# Designing a minibinder for a Cytophagaceae DUF6265 domain-containing protein

Target sequence: MKKQIMIMSVCLLIAGASQAQVKEFAWLVGTWKIKDKMVFERWKPARDGKALEGFSFRIKGTDTVAMEQIRFIYEGNSFHYIPDLAGDQPPVDFKLTQHNAQGFVAENPQHDFPKVIRYKLIRKENADVIEASIEGDGKVIPYHFERVK

Starting binder: EVYFPQGFSLAVKVEDPEAAKLIEKALDVVYDAIAKKKSKKEIKKAIKGLLKAGKKAAKKGNPKVVKKIVQYVKALLKNNGIDIDVDPDFN

Predicted starting complex, target first:
Amino acid sequence: MKKQIMIMSVCLLIAGASQAQVKEFAWLVGTWKIKDKMVFERWKPARDGKALEGFSFRIKGTDTVAMEQIRFIYEGNSFHYIPDLAGDQPPVDFKLTQHNAQGFVAENPQHDFPKVIRYKLIRKENADVIEASIEGDGKVIPYHFERVK
Amino acid sequence: EVYFPQGFSLAVKVEDPEAAKLIEKALDVVYDAIAKKKSKKEIKKAIKGLLKAGKKAAKKGNPKVVKKIVQYVKALLKNNGIDIDVDPDFN
Repeated sequence: MKKQIMIMSVCLLIAGASQAQVKEFAWLVGTWKIKDKMVFERWKPARDGKALEGFSFRIKGTDTVAMEQIRFIYEGNSFHYIPDLAGDQPPVDFKLTQHNAQGFVAENPQHDFPKVIRYKLIRKENADVIEASIEGDGKVIPYHFERVK
Repeated sequence: EVYFPQGFSLAVKVEDPEAAKLIEKALDVVYDAIAKKKSKKEIKKAIKGLLKAGKKAAKKGNPKVVKKIVQYVKALLKNNGIDIDVDPDFN
């Protein structure tokens, strides 16, 4: 009995720590489709439980065209939204400046455009929605994502 | 106002609606060439068309359009395992 309780406690602690790191952003996990376009963004937890991995893609017929990869990591007491630009291009690090169970704001004022990325979760009866935007220099570009079943 | 391409980190404003339409059409040719696994020669041709549309848009407004298109295309090729070297003067 005592050994069985310890084993369960250890598993709960490991799961709890992993979920504590990503729990606030669990809503992001899944596949999201831009309204009226065959353009998608898929999010999954990283194996270490301290990050999320994003992948944007387009579907043409039965084929997938990979677009952007995004690392959402915890580092230096902050979360960071980091698009992975290929080749000889340095990654662009957007530091989360605001976050809660309903969304986040990620900023890099040194980037030319965008300087700000926003995600806002809107829960709906049939499907969750993300109202996202990229912003900078007085411009705001909205994106409407719907969760794919 | 229209913003292209559609990657969050690499968006660029294209103010002229006709230039935006040309870029969108040219980018779809690139996506199609990648999706259908066309030859490097065909993919290069599609990219040249996209850069031509981008240079036209840059003349009409945003000078950063071509640079942003090159950045996006480099990422697009890498993420689809395609080894083509691209720069603003790509021919």

All structures, and all verdicts on whether a change strengthens, weakens or maintains binding, come from computation rather than measurement.

## G7S/F8K

Q: What does G7S/F8K do to the starting binder?

A: Predicted binding is stronger, and this design becomes the current lead. Binder Ser7 hydrogen-bonds to target Glu68, which glycine only grazed. In the adjoining loop, Lys8 gives up the phenylalanine's contacts with target Ile117 and Phe145 but still lies against Tyr119, Ile134 and Tyr143, and it adds a salt bridge to Glu41. Lysine's greasy stem and charged tip plausibly suit this mixed site, though either replacement could account for the gain.

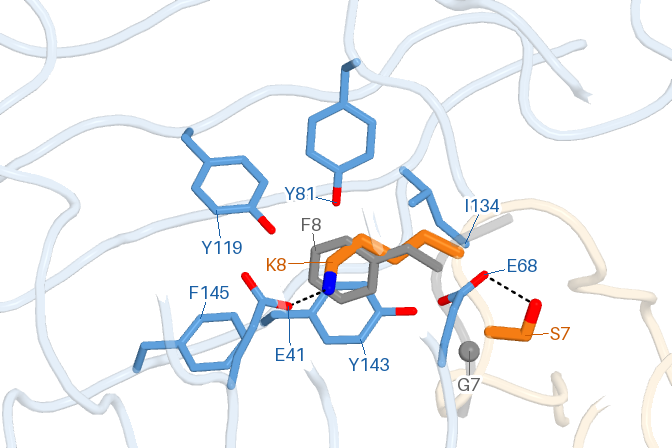
F8K and G7S near target Glu41, Glu68 and Tyr143, with old side chains gray, new ones orange and target residues blue. These views use one predicted model apiece and draw its polar contacts as dashes; the text goes by what most predictions agree on, which may be fewer bonds.

## Q6F/L27A

Q: How does Q6F/L27A compare with the current lead?

A: The modelled interface improves, so both replacements are kept. Neither explains the gain directly: binder Phe6 only brushes target Met67, and position 27 makes no lasting contact before or after. Elsewhere, binder Tyr3 gains a hydrogen bond to target Asp137 and binder Pro5 settles against target Ile141, suggesting that the first strand sits differently.

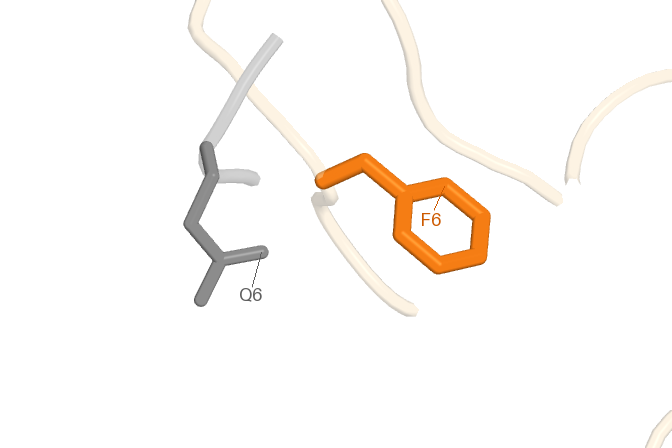
Q6F, with the old binder overlaid on the new pose and no target residue near enough to draw.

## S7N/A75T

Q: What comes of S7N/A75T?

A: Predicted binding is about the same, and the current lead stays. Binder Asn7 touches target Glu68 without serine's hydrogen bond. Binder Thr75 keeps alanine's contact with target Leu85 and adds a hydrogen bond to the backbone of Ala86. The loss and gain may cancel.

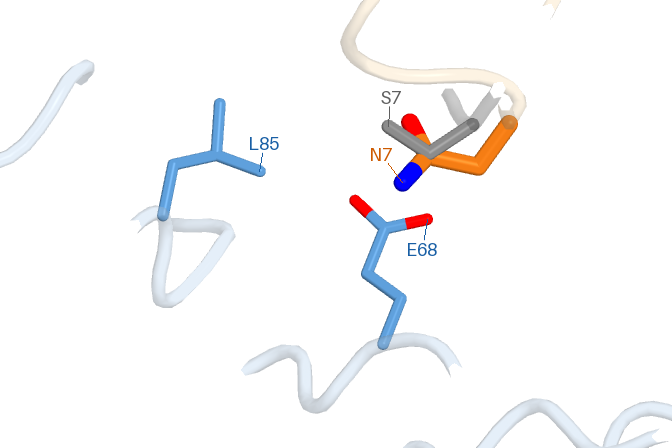
S7N beside target Glu68 and Leu85.

## Y31F/K68F

Q: What is the effect of Y31F/K68F?

A: The pair is expected to hurt and is dropped. Binder Phe31 retains tyrosine's contacts with target Arg58 and Met67 and adds Val65. Binder Phe68, being uncharged, loses lysine's salt bridge to target Asp112, and the bond from binder Tyr3 to target Asp137 also disappears. These polar losses are plausible causes.

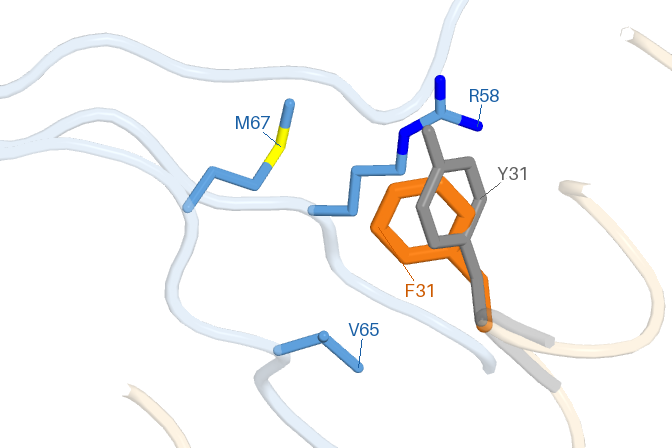
Y31F among target Arg58, Val65 and Met67.

## Y3F/Y31F

Q: What happens when Y3F/Y31F removes two tyrosine hydroxyls?

A: Predicted binding is weaker, so both tyrosines stay. Binder Phe3 still rests on target Phe113, Lys139 and Ile141 but cannot hydrogen-bond to Asp137. Binder Phe31 touches more of the target than tyrosine did, adding Lys60 and Val65. Ring contacts apparently do not compensate for losing one or both hydroxyls.

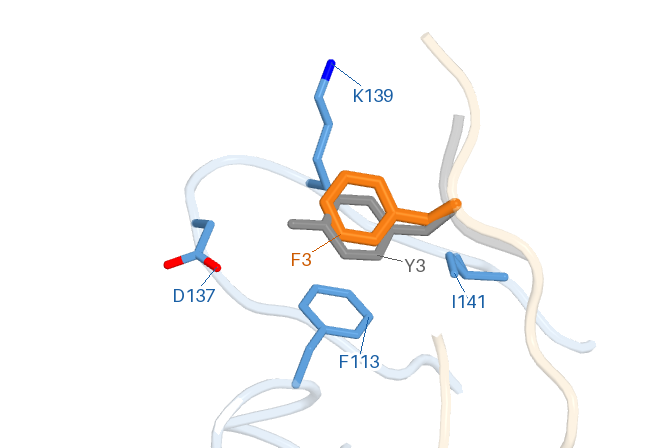
Y3F with target Phe113, Asp137, Lys139 and Ile141.

## V30I/Y72F

Q: How does the binder fare with V30I/Y72F?

A: This step is expected to help and becomes the current lead. Binder position 30 has no persistent target contact with either side chain, while Phe72 keeps tyrosine's contact with target Met67 and loses Leu85. The gains appear elsewhere: a salt bridge from binder Lys37 to target Asp63, and a backbone hydrogen bond from binder Ser9 to target Gln89. Altered packing within the binder may be responsible.

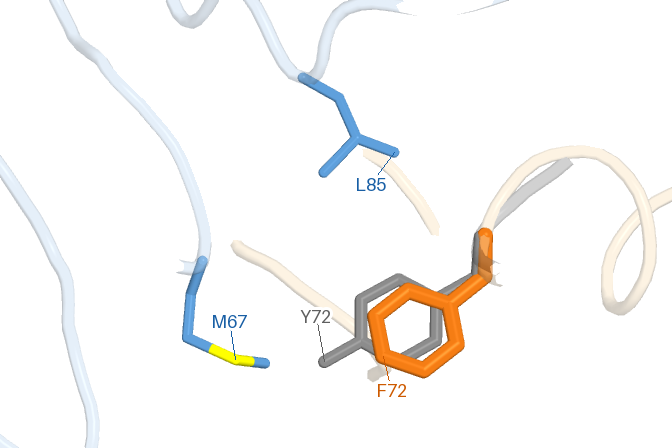
Y72F beside target Met67 and Leu85.

## K64E/A75P

Q: Where does K64E/A75P leave the interface?

A: Predicted binding is essentially unchanged, and neither replacement is kept. Binder Glu64 forfeits lysine's salt bridge to target Asp112, while binder Pro75 keeps alanine's contact with target Leu85 and adds Gly87. The bridge may be dispensable, or new contacts may offset its loss.

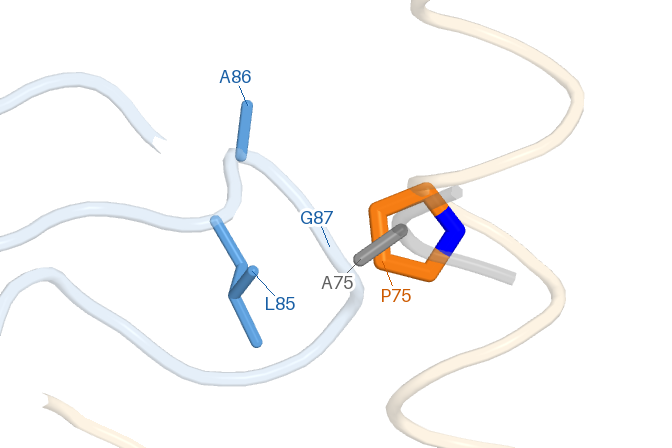
A75P near target Leu85, Ala86 and Gly87.

## Y3F/D28S

Q: What follows from Y3F/D28S?

A: The modelled interface deteriorates, and the current lead stands. Binder Phe3 gains contact with target Ile141 but lacks tyrosine's hydrogen bond to Asp137. Binder Ser28, short and neutral, loses aspartate's salt bridge to target Lys60. Either loss could explain the decline.

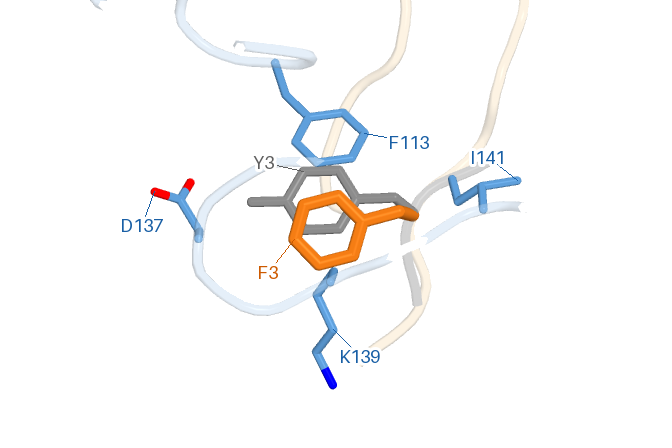
Y3F among target Phe113, Asp137, Lys139 and Ile141.

## Y3I/Y31D

Q: What does Y3I/Y31D do?

A: Predicted binding is much weaker, and the step is discarded. The binder shifts on the target: its Ile3 leaves the tyrosine's site at target Phe113, Asp137 and Lys139, and its Ser9 lets go of target Gln89. Binder Asp31 forms a salt bridge with target Arg58 but loses Met67. The two rings may help hold the pose in a way that one new charge pair cannot.

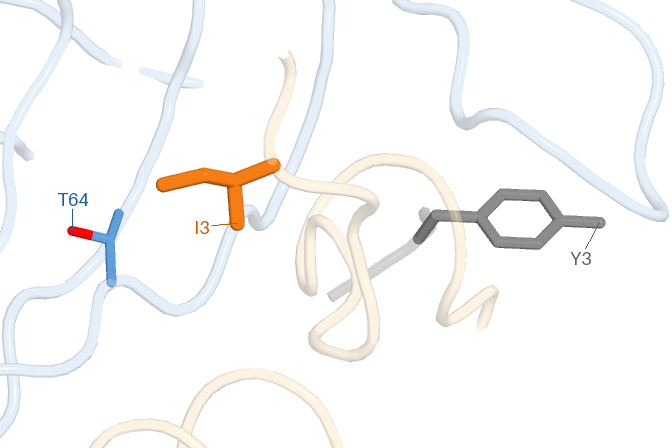
Y3I near target Thr64, with the old binder overlaid on the new pose.

## K8R/A75S

Q: How does K8R/A75S compare?

A: The modelled interface holds about level, so the current lead remains. Binder Arg8 preserves lysine's salt bridge to target Glu41 and backbone bond to Glu68, trading contact with Tyr143 for Ile134 and a hydrogen bond to Tyr81. Binder Ser75 stays against target Leu85 and adds a bond to its backbone. Either long, positive side chain seems to suit position 8.

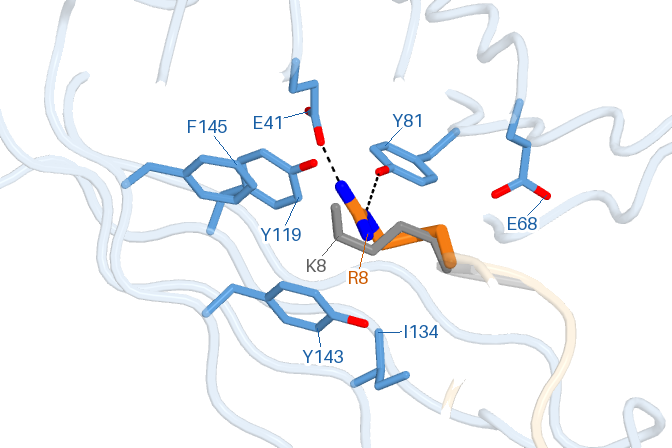
K8R with target Glu41, Glu68, Tyr81, Ile134 and Tyr143.

## Y3H/A75L

Q: What is the result of Y3H/A75L?

A: These replacements are expected to hurt and are set aside. Binder His3 touches target Ile141 but loses tyrosine's hold on Phe113, Lys139 and Asp137. Binder Leu75 reaches target Glu68 as well as Leu85, while the binder's links to target Gln89 and Asp63 vanish. The shorter ring may fall short, or the larger leucine may nudge the binder aside.

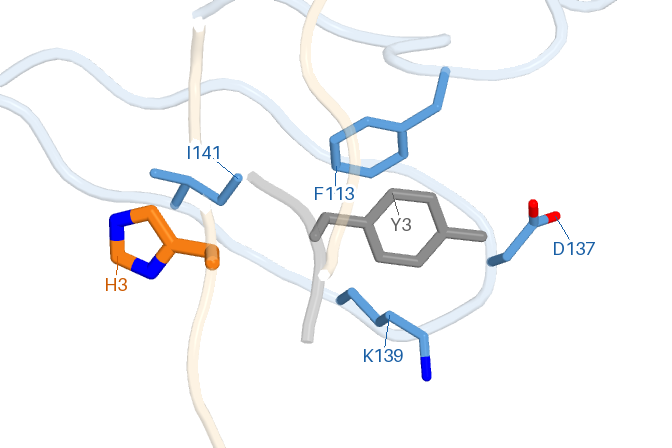
Y3H near target Phe113, Asp137, Lys139 and Ile141.

## E1Q/D28E

Q: What happens with E1Q/D28E?

A: Predicted binding weakens, and the pair is not kept. Binder position 1 only skims target Lys139 with either residue. The longer binder Glu28 bridges to target Arg58 as well as Lys60, but binder Tyr3 loses its bond to target Asp137. The contacts give no clear cause, and an extra salt bridge does not ensure a gain.

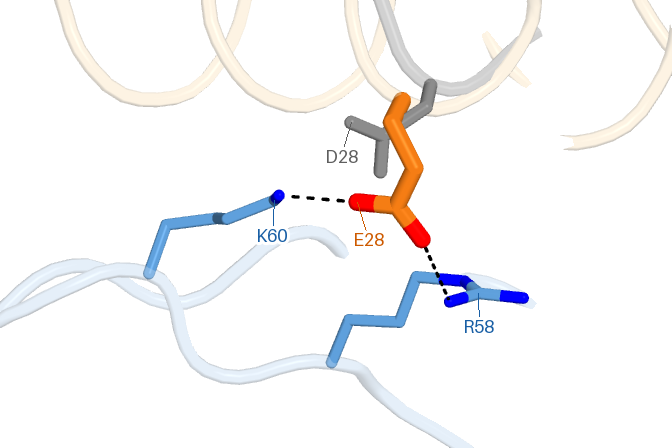
D28E beside target Arg58 and Lys60.

## F72K/A75Y

Q: How does the interface respond to F72K/A75Y?

A: The modelled interface deteriorates sharply, leaving the current lead in place. Binder Lys72 swaps ring packing against target Met67 for a hydrogen bond to its backbone. Binder Tyr75 leaves target Leu85 for Glu68, Asp84 and Ala86, bonding to the backbones of Gln69 and Asp84. Binder Tyr3, Pro5 and Ser9 all lose interactions, so the added bulk or charge may disturb the wider fit.

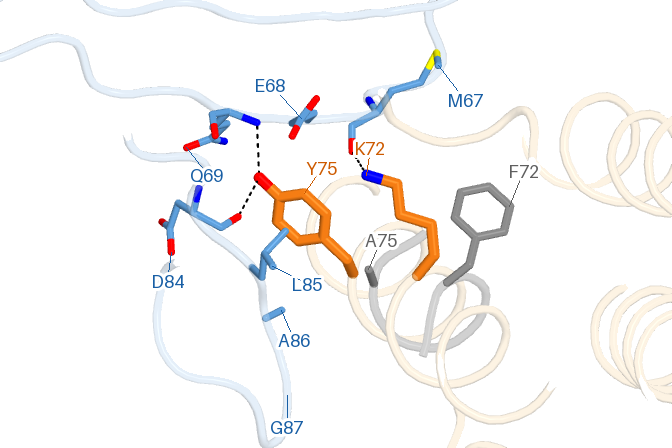
A75Y and F72K near target Met67, Glu68, Gln69, Asp84 and Leu85.

## K8T/K78L

Q: What comes of K8T/K78L?

A: The step is expected to hurt considerably and is dropped. Binder Thr8 hydrogen-bonds to target Glu68 but loses lysine's salt bridge to Glu41 and contact with Tyr143. Binder position 78 stays marginal to target Ala86 and Gly87, and the bridge from binder Lys37 to target Asp63 breaks. Lost reach and charge at position 8 are the likelier cause.

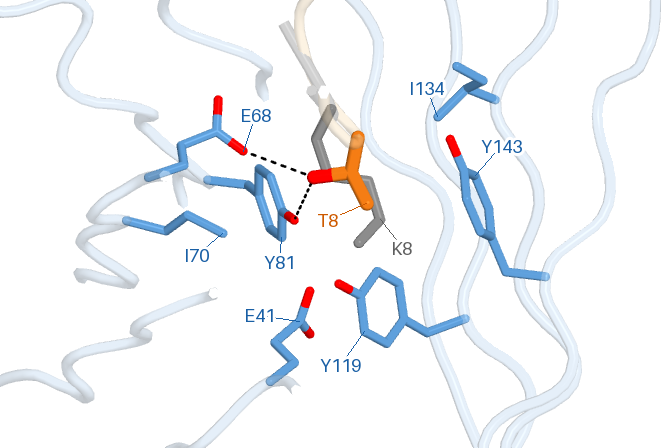
K8T with target Glu41, Glu68 and Tyr143.

## Y31H/K68R

Q: What is the effect of Y31H/K68R?

A: Predicted binding is far weaker, so neither replacement stays. Binder Arg68 keeps the salt bridge to target Asp112. Binder His31 still meets target Arg58 but loses Met67, as does binder Phe72, and binder Tyr3 loses its bond to target Asp137. The smaller, more polar histidine may undo the hydrophobic packing around the methionine.

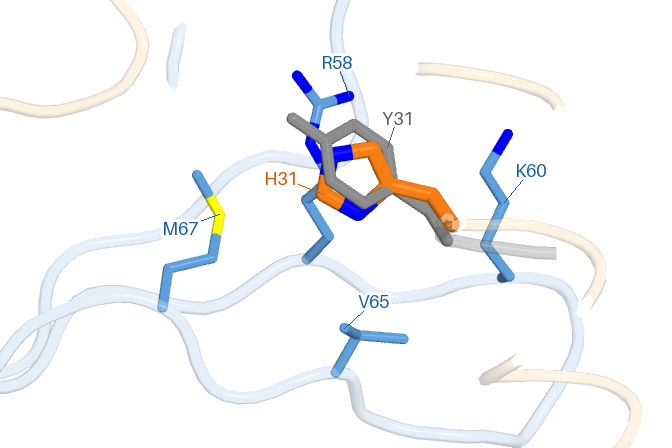
Y31H among target Arg58, Lys60, Val65 and Met67.

## D32W/A35H

Q: How does D32W/A35H fare?

A: The modelled interface deteriorates markedly, and the current lead is retained. Binder Trp32 presses against target Lys60, which aspartate hardly reached. Binder His35 keeps alanine's contact with that lysine, bonds to its backbone and also touches target Asp63. However, binder Asp28 loses its bridge to target Lys60, and binder Tyr3 and Phe72 lose their links to target Asp137 and Met67. The larger side chains may crowd the first helix out of position.

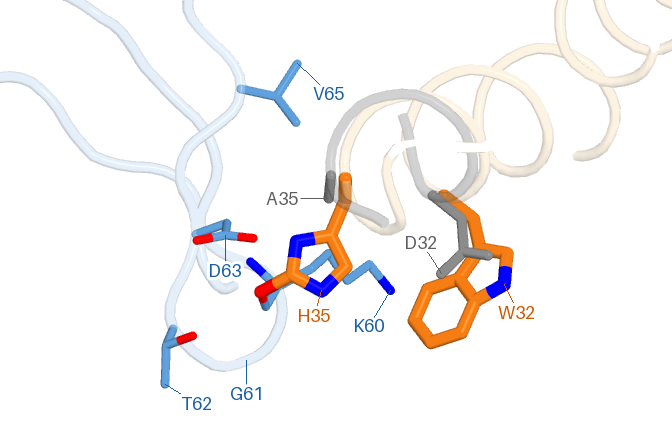
A35H and D32W near target Lys60, Asp63 and Val65.

## The final design

The best design overall carries Q6F/G7S/F8K/L27A/V30I/Y72F. Its interface is modelled with confidence, and its predicted binding is much stronger than the starting binder's.

Final sequence: EVYFPFSKSLAVKVEDPEAAKLIEKAADVIYDAIAKKKSKKEIKKAIKGLLKAGKKAAKKGNPKVVKKIVQFVKALLKNNGIDIDVDPDFN

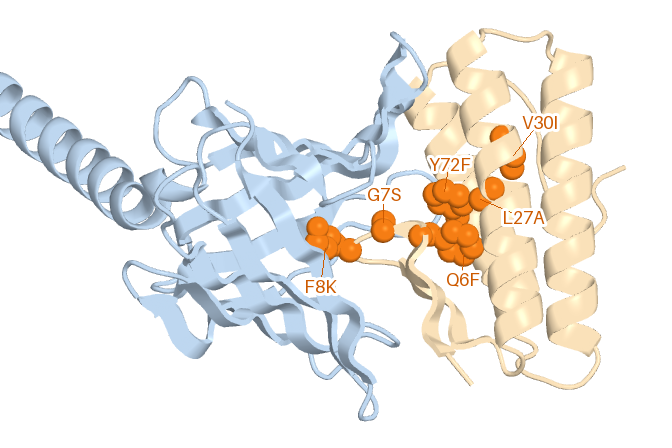
The final complex, with the target pale blue, the binder pale orange and side chains that differ from the start as orange spheres.

## What this target wants

Because replacements came in pairs, preferences at single positions are inferences.

In the binder's first strand and loop, the predictions favor tyrosine at position 3, with its ring against target Phe113 and Lys139 and its hydroxyl at Asp137. They favor lysine or arginine at 8 to reach target Glu41, while binder Ser7 and Ser9 supply hydrogen bonds to target Glu68.

In the helices, they favor binder Tyr31 and Phe72 against target Met67, and a compact residue at 75 beside target Leu85. Binder Asp28, Lys37, Lys68 and Lys74 provide complementary charges for target Lys60, Asp63, Asp112 and Asp88, respectively; the charge at binder position 64 seems less important.

The predictions argue against replacing Tyr3 or Tyr31, putting a short neutral residue at 8, swapping the ring at 72 for a charge, or adding bulk at 32, 35 and 75. New local contacts often accompany weaker predicted binding when established ones are lost elsewhere.